The starting design was a 70-residue minibinder of three helices, modelled against the arthropod uridine diphosphate glucose pyrophosphatase NUDT14. All structures and outcomes described here were computed, and none was measured.

Target sequence: MEKIKSVKIVECDESLYLRPVRMVYEQDGNEKFWDLMRVHDSVAIVVYNTTRQKLIFVKQFRPAVYYAEVKNEDCEGDIDVKKYPPSTGLTIELCAGIVDKDQSLVETARDEVFEECGYSVPLSMFHKVTSYRSGVGVAGSLQTLYYVEVTDSMKVSDGGGNSHEGEYIEVIEMDLQEACSLIYDETAPRPPSLLVALMWFFQNKVSGKLFQKL

Starting sequence: MSPGWVPKALKNQSPESVLDLITHFAVRRLRRVERRLARTGDVEEARRNAREAVDDYVRDLRDLAEELAQ

Co-folded model of the target and the binder:
């Protein structure tokens, strides 16, 4: 379990990372506006270990998920971590990362699998599955989903992300029964990208055999 | 970068490919140091992180050379 302590909410007068802007436009003869946040595009990768028949996910603390669970009357200043255990911010996610403008999408996917999951995998093994918009109310960024099969022989490290940038990622493995159960397990915080990926994986890599009998 | 990855990678990849990865990840780390410095202005942090990136790069190159000598 990650050791999250001393949570404090403070005013953010000038963010190094978030820059809201306002779009003003005309629709049906009316002036409208919508507040937006520019967010980087990203990749996400379905990583399937064929040696042990395990899907590879990551678990990490997401401050935004934690904060969403804190009631309005308790969200100023110090957060009582006994009342709001940091474990409520632990998510199960695909291996993922933001896209660097100096790299292709598939190179970004290869790098994230290496850094987060510890597998060294040639670019030619990555297959694009689809892309979709994320956070369409505010950000609208594009996420591209890849699929890669890995073997135990490709594992070169324990993964865990880039600690130089404060990434603390736990690599988790699930057999196919556990992963299938995760699709509908609402007690486990998980983003929609995980659900899309699992439904795609079971339909296209597993259930194709089963549904061919119907 | 995690120590010891180079010998493991060589089990499945050519020396040329592993050398390319060593260089690629070193450059990637230094670019991240530069971007963080631009955001934070924290020169001492950037100096430490750049040193660590260089030390890991040298270690990884040494590991490759030792494996090729065997």
């Amino acid at each position: 379990m990650e050791k999250i302590k001393s949570v404090k909410i403070v005013e953010c007068d000038e963010s190094l990372y978030l820059r809201p802007v306002r779009m003003v436009y005309e629709q049906d003869g009316n002036e409208k506006f919508w507040d937006l946040m520019r967010v980087h595009d990203s990749v996400a990768i379905v990583v399937y270990n064929t040696t042990r028949q395990k899907l590879i996910f990551v678990k990490q603390f997401r401050p935004a998920v934690y904060y969403a669970e804190v009631k309005n009357e308790d969200c100023e200043g110090d957060i009582d971590v006994k009342k709001y255990p940091p474990s409520t911010g632990l998510t199960i996610e695909l291996c993922a990362g933001i896209v660097d403008k100096d790299q292709s999408l598939v190179e970004t996917a290869r790098d994230e699998v290496f850094e987060e999951c510890g597998y060294s995998v040639p670019l030619s093994m990555f297959h694009k599955v689809t892309s979709y918009r994320s956070g369409v109310g505010v950000a609208g960024s594009l996420q591209t989903l890849y699929y890669v099969e890995v073997t135990d022989s490709m594992k070169v490290s324990d993964g865990g992300g880039n600690s130089h940038e404060g990434e603390y990622i736990e690599v988790i493995e699930m057999d196919l029964q556990e992963a299938c159960s995760l699709i509908y397990d609402e007690t486990a915080p998980r983003p929609p990208s995980l659900l899309v990926a699992l439904m795609w994986f079971f339909q296209n890599k597993v259930s194709g055999k089963l549904f061919q009998k119907l | 970068m995690s120590p010891g990855w180079v010998p493991k990678a060589l089990k499945n990849q050519s020396p040329e490919s592993v050398l390319d990865l060593i260089t690629h990840f070193a450059v990637r780390r230094l670019r991240r140091v530069e971007r963080r410095l631009a955001r934070t202005g924290d020169v001492e942090e950037a100096r430490r992180n750049a040193r660590e990136a260089v030390d890991d790069y040298v270690r990884d190159l040494r590991d490759l050379a030792e494996e090729l000598a065997q």

The binder's second helix lay along an acidic stretch of the target, with Arg28, Arg32 and Arg35 forming salt bridges to target Asp100, Asp111, Glu112, Glu115 and Glu165. Binder Met1, Trp5 and Phe25 gathered around target Phe114. Binder Asn12 and Gln13 hydrogen-bonded to target Ser153 and Ser120, respectively, and Glu52 in the third helix met target His164.

## Position 24

The swap p.His24Ser was predicted to be advantageous. Histidine, in the second helix, had touched only target Asp111, whereas serine hydrogen-bonded to Gln103, Arg110 and Asp111. A small hydroxyl group probably fitted among these polar side chains more easily than a ring. Although binder Arg28 lost two salt bridges, Gln13 gained packing against target Val121 and Pro122. This mutant became the parent sequence, the best design so far and the basis for further swaps.

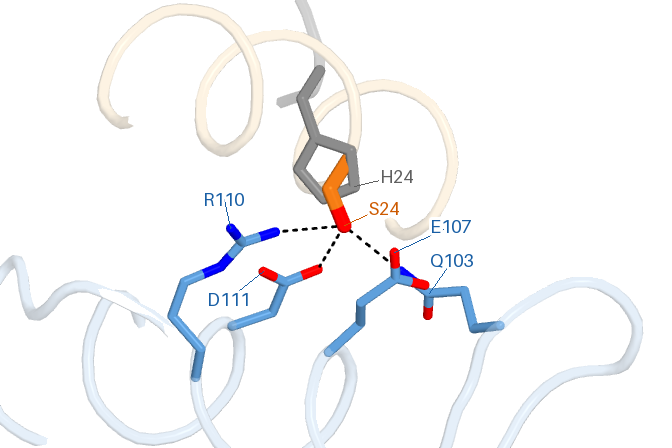
The swap p.His24Ser (old side chain gray, new orange) beside target Gln103, Glu107, Arg110 and Asp111 (blue). Here and below, any dashes link polar atoms that lie close in one sampled model; the text counts only contacts that most of the models share.

## Position 68

The calculation strongly disfavored p.Leu68Val. The leucine, near the end of the third helix, had no consistent target contact, yet the mutant could not be placed reliably. The contacts did not explain this, though valine's lower helix propensity may have mattered.

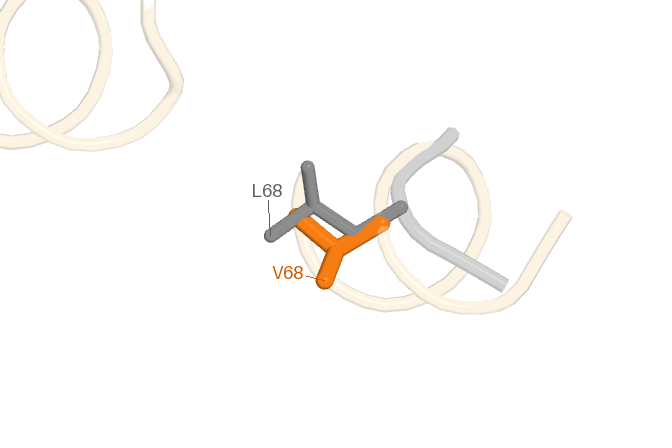
The swap p.Leu68Val, overlaid on the parent pose, with no target residue close enough to draw.

## Positions 1, 12, 13 and 24

Together, p.Met1Asn, p.Asn12Ile, p.Gln13Leu and p.Ser24Ile were predicted to be severely damaging, leaving the binding mode uncertain. Methionine had rested on target Phe114 and Ser157, while the other three residues had hydrogen-bonded to Ser153, Ser120 and the group around Asp111. Replacing three polar side chains with hydrocarbon plausibly cost much, but no single swap could be blamed.

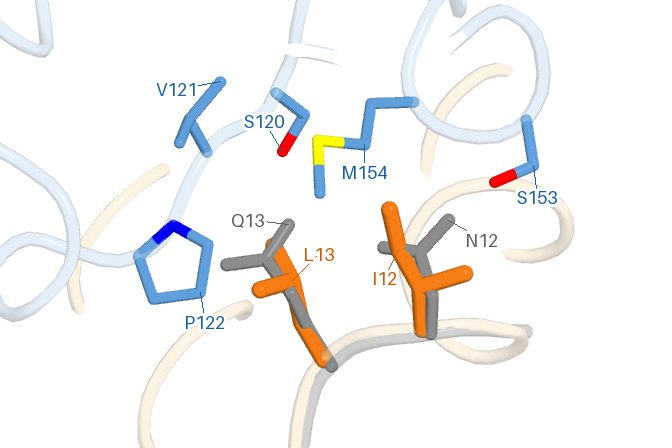
The swaps p.Gln13Leu and p.Asn12Ile, overlaid on the parent pose, near target Ser120, Val121, Pro122 and Ser153.

## Positions 8, 28 and 39

A mutant carrying p.Lys8Arg, p.Arg28Ala and p.Arg39Thr was heavily disfavored, and no dependable complex emerged. In the parent sequence, Arg28 had paired with target Asp100 and Glu112 and hydrogen-bonded to Gln103 and the Ile98 backbone, which an alanine side chain cannot do. This was the likeliest cause, although the residues touching target Val156 (Lys8) and Tyr17 (Arg39) had changed too.

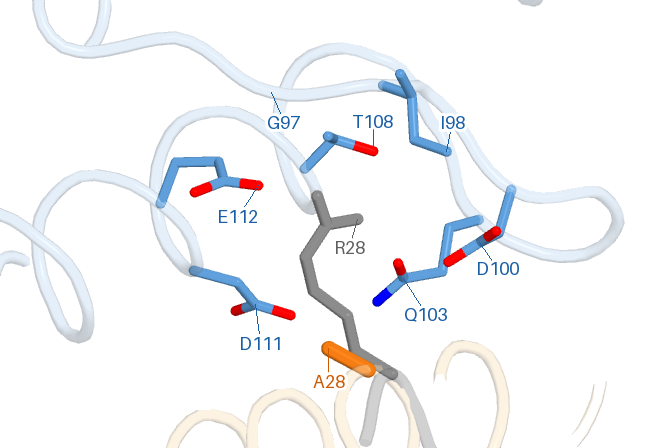
The swap p.Arg28Ala, overlaid on the parent pose, facing target Ile98, Asp100, Gln103, Asp111 and Glu112.

## Positions 5, 28 and 31

Combining p.Trp5Phe, p.Arg28Leu and p.Arg31His was predicted to be highly damaging. The model settled on no clear arrangement. Leucine offered no charge to the acids around position 28, and histidine, shorter and mostly neutral, was a poor substitute in Arg31's salt bridge with target Asp102. Phenylalanine also offered less surface than tryptophan to target Phe114 and Val156. Any of these may have contributed.

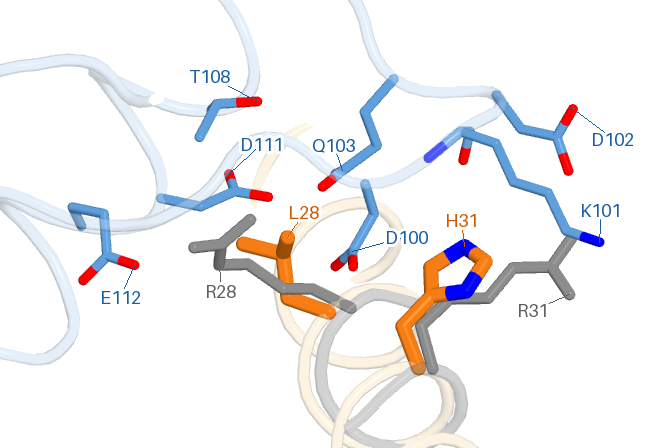
The swaps p.Arg28Leu and p.Arg31His, overlaid on the parent pose, near target Asp100, Asp102, Asp111 and Glu112.

## Position 12

On its own, p.Asn12Tyr was strongly disfavored by the calculation. Asparagine, in the first helix, had hydrogen-bonded to the backbone of target Ser153. With tyrosine the binder had no trustworthy placement, suggesting that this site lacked room for an aromatic ring.

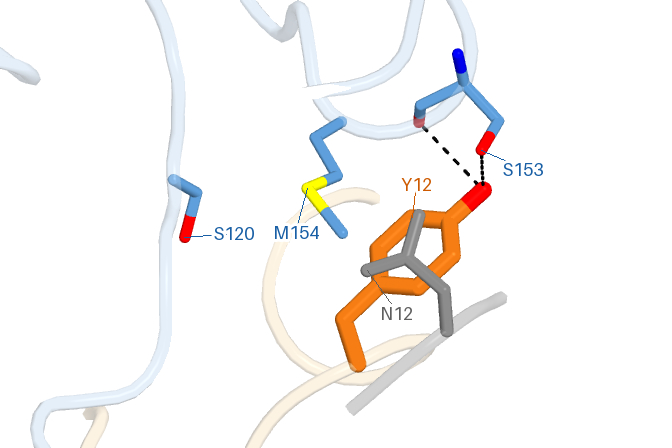
The swap p.Asn12Tyr beside target Ser120, Ser153 and Met154.

## Positions 24, 28 and 52

The set p.Ser24Thr, p.Arg28Glu and p.Glu52Met was predicted to be very damaging and gave no credible docking. Glutamate at position 28 would face target Asp100 and Glu112, presumably turning attraction into repulsion. Threonine's extra methyl group, and methionine's inability to replace Glu52's hydrogen bond to target His164, could not be assessed separately.

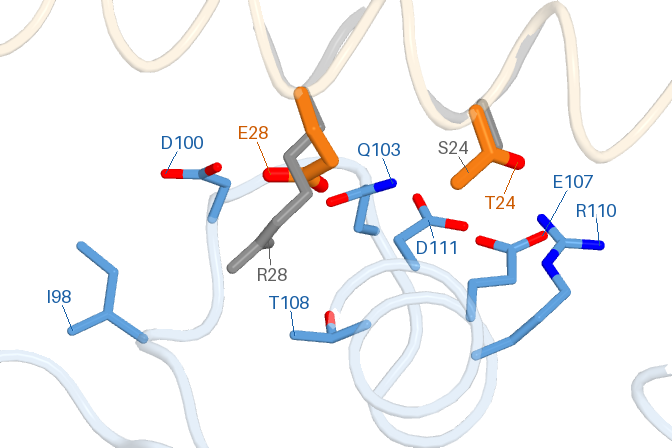
The swaps p.Arg28Glu and p.Ser24Thr, overlaid on the parent pose, near target Asp100, Gln103, Arg110 and Asp111.

## Position 12 again

The calculation favored p.Asn12Thr. Threonine packed against target Ser153 in place of asparagine's hydrogen bond to its backbone, while binder Arg28 ceased to pack against Asp111. The hydrogen bond was evidently dispensable. Taken with the tyrosine result, this suggested that a compact fit mattered more here. The mutant became the parent sequence.

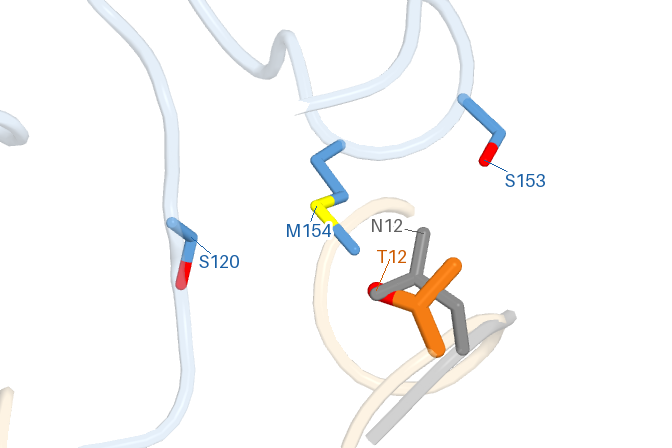
The swap p.Asn12Thr beside target Ser120, Ser153 and Met154.

## Positions 12, 24 and 25

The combination of p.Thr12Asn, p.Ser24His and p.Phe25Leu was predicted to be damaging. Asn12 regained its bond to target Ser153, but His24 kept only the Gln103 hydrogen bond of those serine had made. Binder Arg28 shifted from Ile98 and Asp100 toward Asp111 and Glu115. Leucine touched target Phe114 and Glu115 as phenylalanine had, so undoing two favored swaps may have been explanation enough.

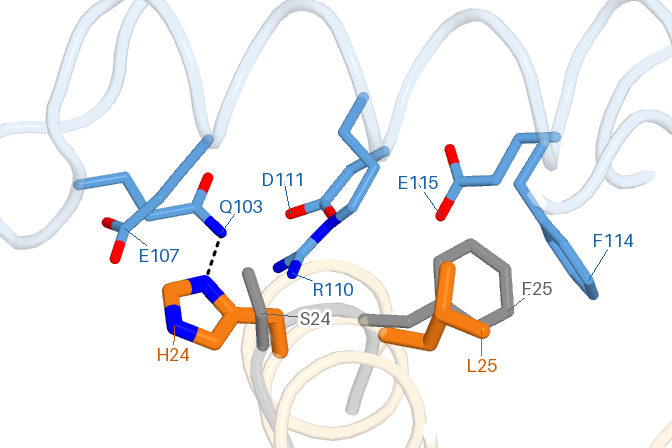
The swaps p.Ser24His and p.Phe25Leu near target Gln103, Glu107, Asp111, Phe114 and Glu115.

## Positions 25, 28 and 29

A mutant with p.Phe25Met, p.Arg28Gln and p.Arg29Glu was disfavored. Methionine retained contact with target Phe114, but glutamine reached only Asp111, giving up arginine's salt bridges. Glu29 hydrogen-bonded to target Asn162, yet lost the pairing with Glu165 and sat near the similarly charged Glu115. Making this face of the helix less positive probably weakened its match to the acidic surface.

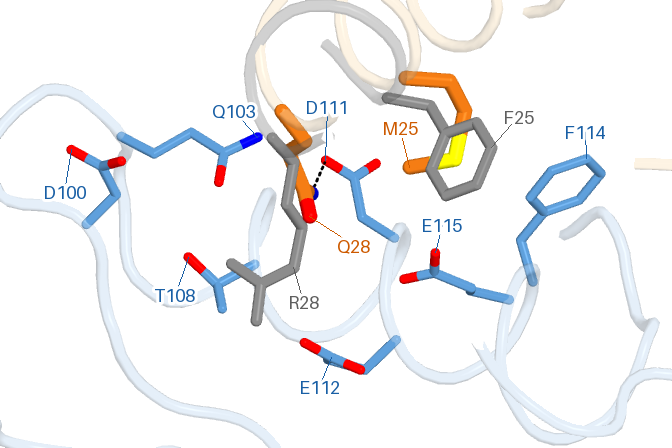
The swaps p.Arg28Gln and p.Phe25Met near target Asp100, Asp111, Glu112, Phe114 and Glu115.

## Position 13

The single swap p.Gln13Glu was predicted to be severely damaging. From the binder's loop, glutamate still hydrogen-bonded to target Ser120 and packed along Ser120 to Pro122, with its backbone partner changing from Ser120 to Val121. So small a rearrangement did not account for the outcome. The cost of partly burying a negative charge was one possible reason.

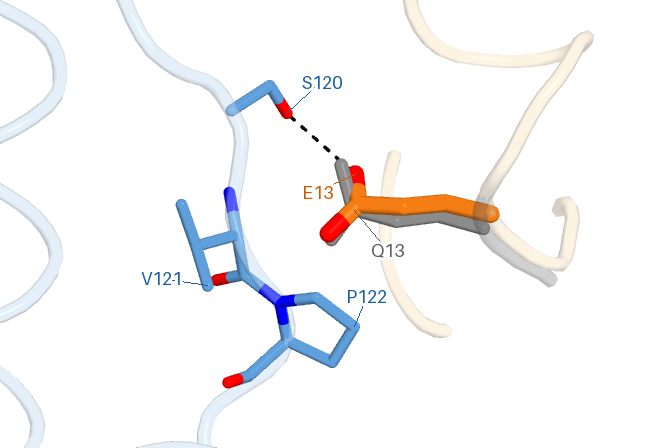
The swap p.Gln13Glu against target Ser120, Val121 and Pro122.

## Positions 17, 49, 53 and 58

Introduced together, p.Ser17Glu, p.Asn49Leu, p.Ala53Ile and p.Val58Ala were predicted to be advantageous. Glu17 rested on target Pro122, which serine had only grazed. In the third helix, Leu49 kept asparagine's contact with target Glu165, Ile53 just reached that residue, and position 58 stayed clear of the target. Fuller packing or greater helix stability may have helped, but no swap was isolated. All four entered the parent sequence.

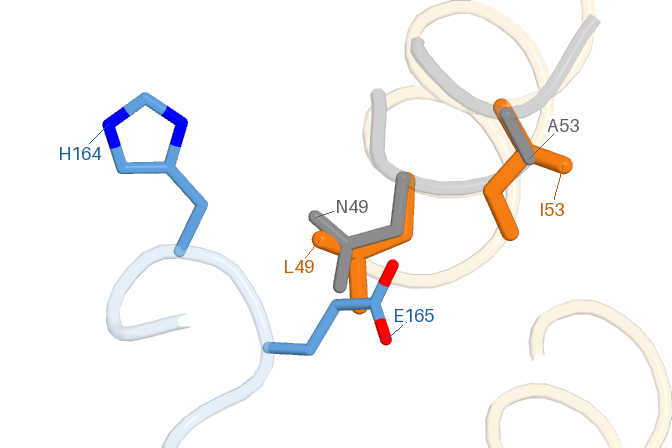
The swaps p.Asn49Leu and p.Ala53Ile near target His164 and Glu165.

## Positions 21, 28 and 31

The calculation sharply disfavored p.Leu21Tyr with p.Arg28Glu and p.Arg31Asn, and the binder's position was left unresolved. Charge reversal at position 28 came here with removal of the arginine that paired with target Asp102, probably worsening the electrostatic mismatch. Tyrosine may also have crowded the space where Leu21 had met target Arg110 and Phe114.

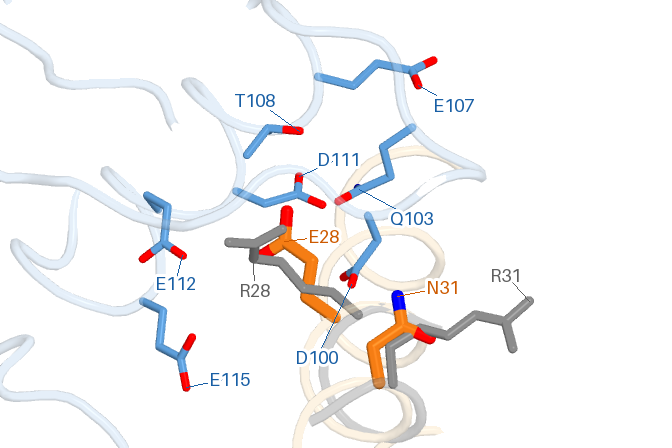
The swaps p.Arg28Glu and p.Arg31Asn, overlaid on the parent pose, near target Asp100, Asp111, Glu112 and Glu115.

## Positions 1, 2 and 52

The swaps p.Met1Ser, p.Ser2Pro and p.Glu52Gln were jointly favored. Ser1 made no lasting contact, but Pro2 took over methionine's packing on target Phe114 and Ser157, perhaps as a more rigid partner. Gln52 preserved the hydrogen bond to target His164, added packing against it and removed a negative charge near an acidic loop. The individual contributions were unknown, and all three swaps were carried into the parent sequence.

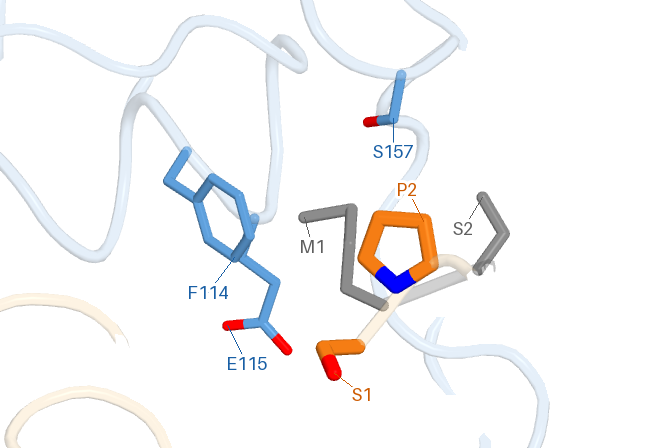
The swaps p.Met1Ser and p.Ser2Pro near target Phe114, Glu115 and Ser157.

## Position 48

The swap p.Arg48Tyr was predicted to be tolerated, with essentially no change. Both side chains only brushed target His164 from the third helix, consistent with a peripheral position. The parent sequence was retained.

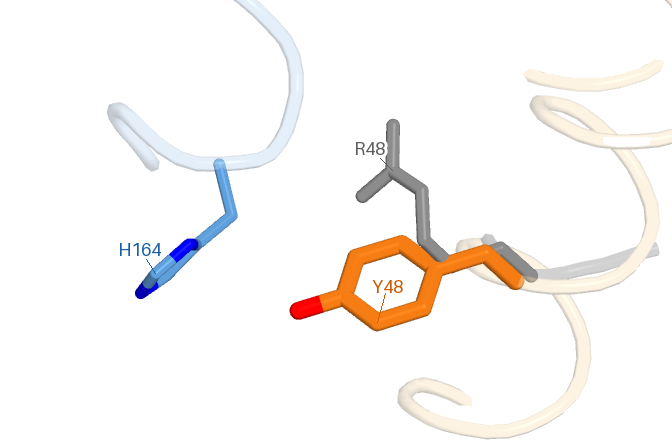
The swap p.Arg48Tyr beside target His164.

## What the predictions favored

The best design overall carried p.Met1Ser, p.Ser2Pro, p.Asn12Thr, p.Ser17Glu, p.His24Ser, p.Asn49Leu, p.Glu52Gln, p.Ala53Ile and p.Val58Ala. It was strongly favored over the starting design, and its interface was modelled with confidence.

Final sequence: SPPGWVPKALKTQSPEEVLDLITSFAVRRLRRVERRLARTGDVEEARRLARQIVDDYARDLRDLAEELAQ

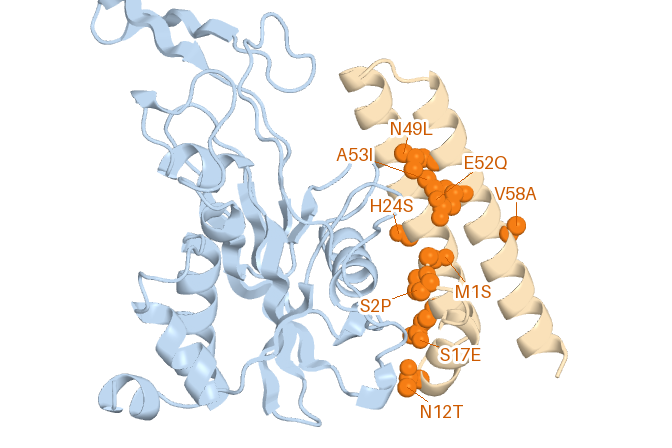
The final complex, with the target pale blue, the binder pale orange and side chains that differ from the start as orange spheres.

The predictions favored a positively charged second helix, with binder arginines at 28, 29, 31, 32 and 35 meeting target Asp100, Asp102, Glu112, Glu115 and Glu165. Arg28 appeared central: every mutant lacking it was disfavored, though it was never replaced alone. Beside this charged face, nonpolar binder residues Pro2, Trp5, Leu21 and Phe25 surrounded target Phe114.

The polar sites were best served by a small hydroxyl at binder position 24, compact threonine at 12 and neutral glutamine at 13, while Gln52 provided a hydrogen bond to target His164. The calculations argued against an aromatic ring at 12, a negative charge at 13 and, less directly, acids at 28 or 29. They also favored keeping binder Leu68, even though it lay away from the interface.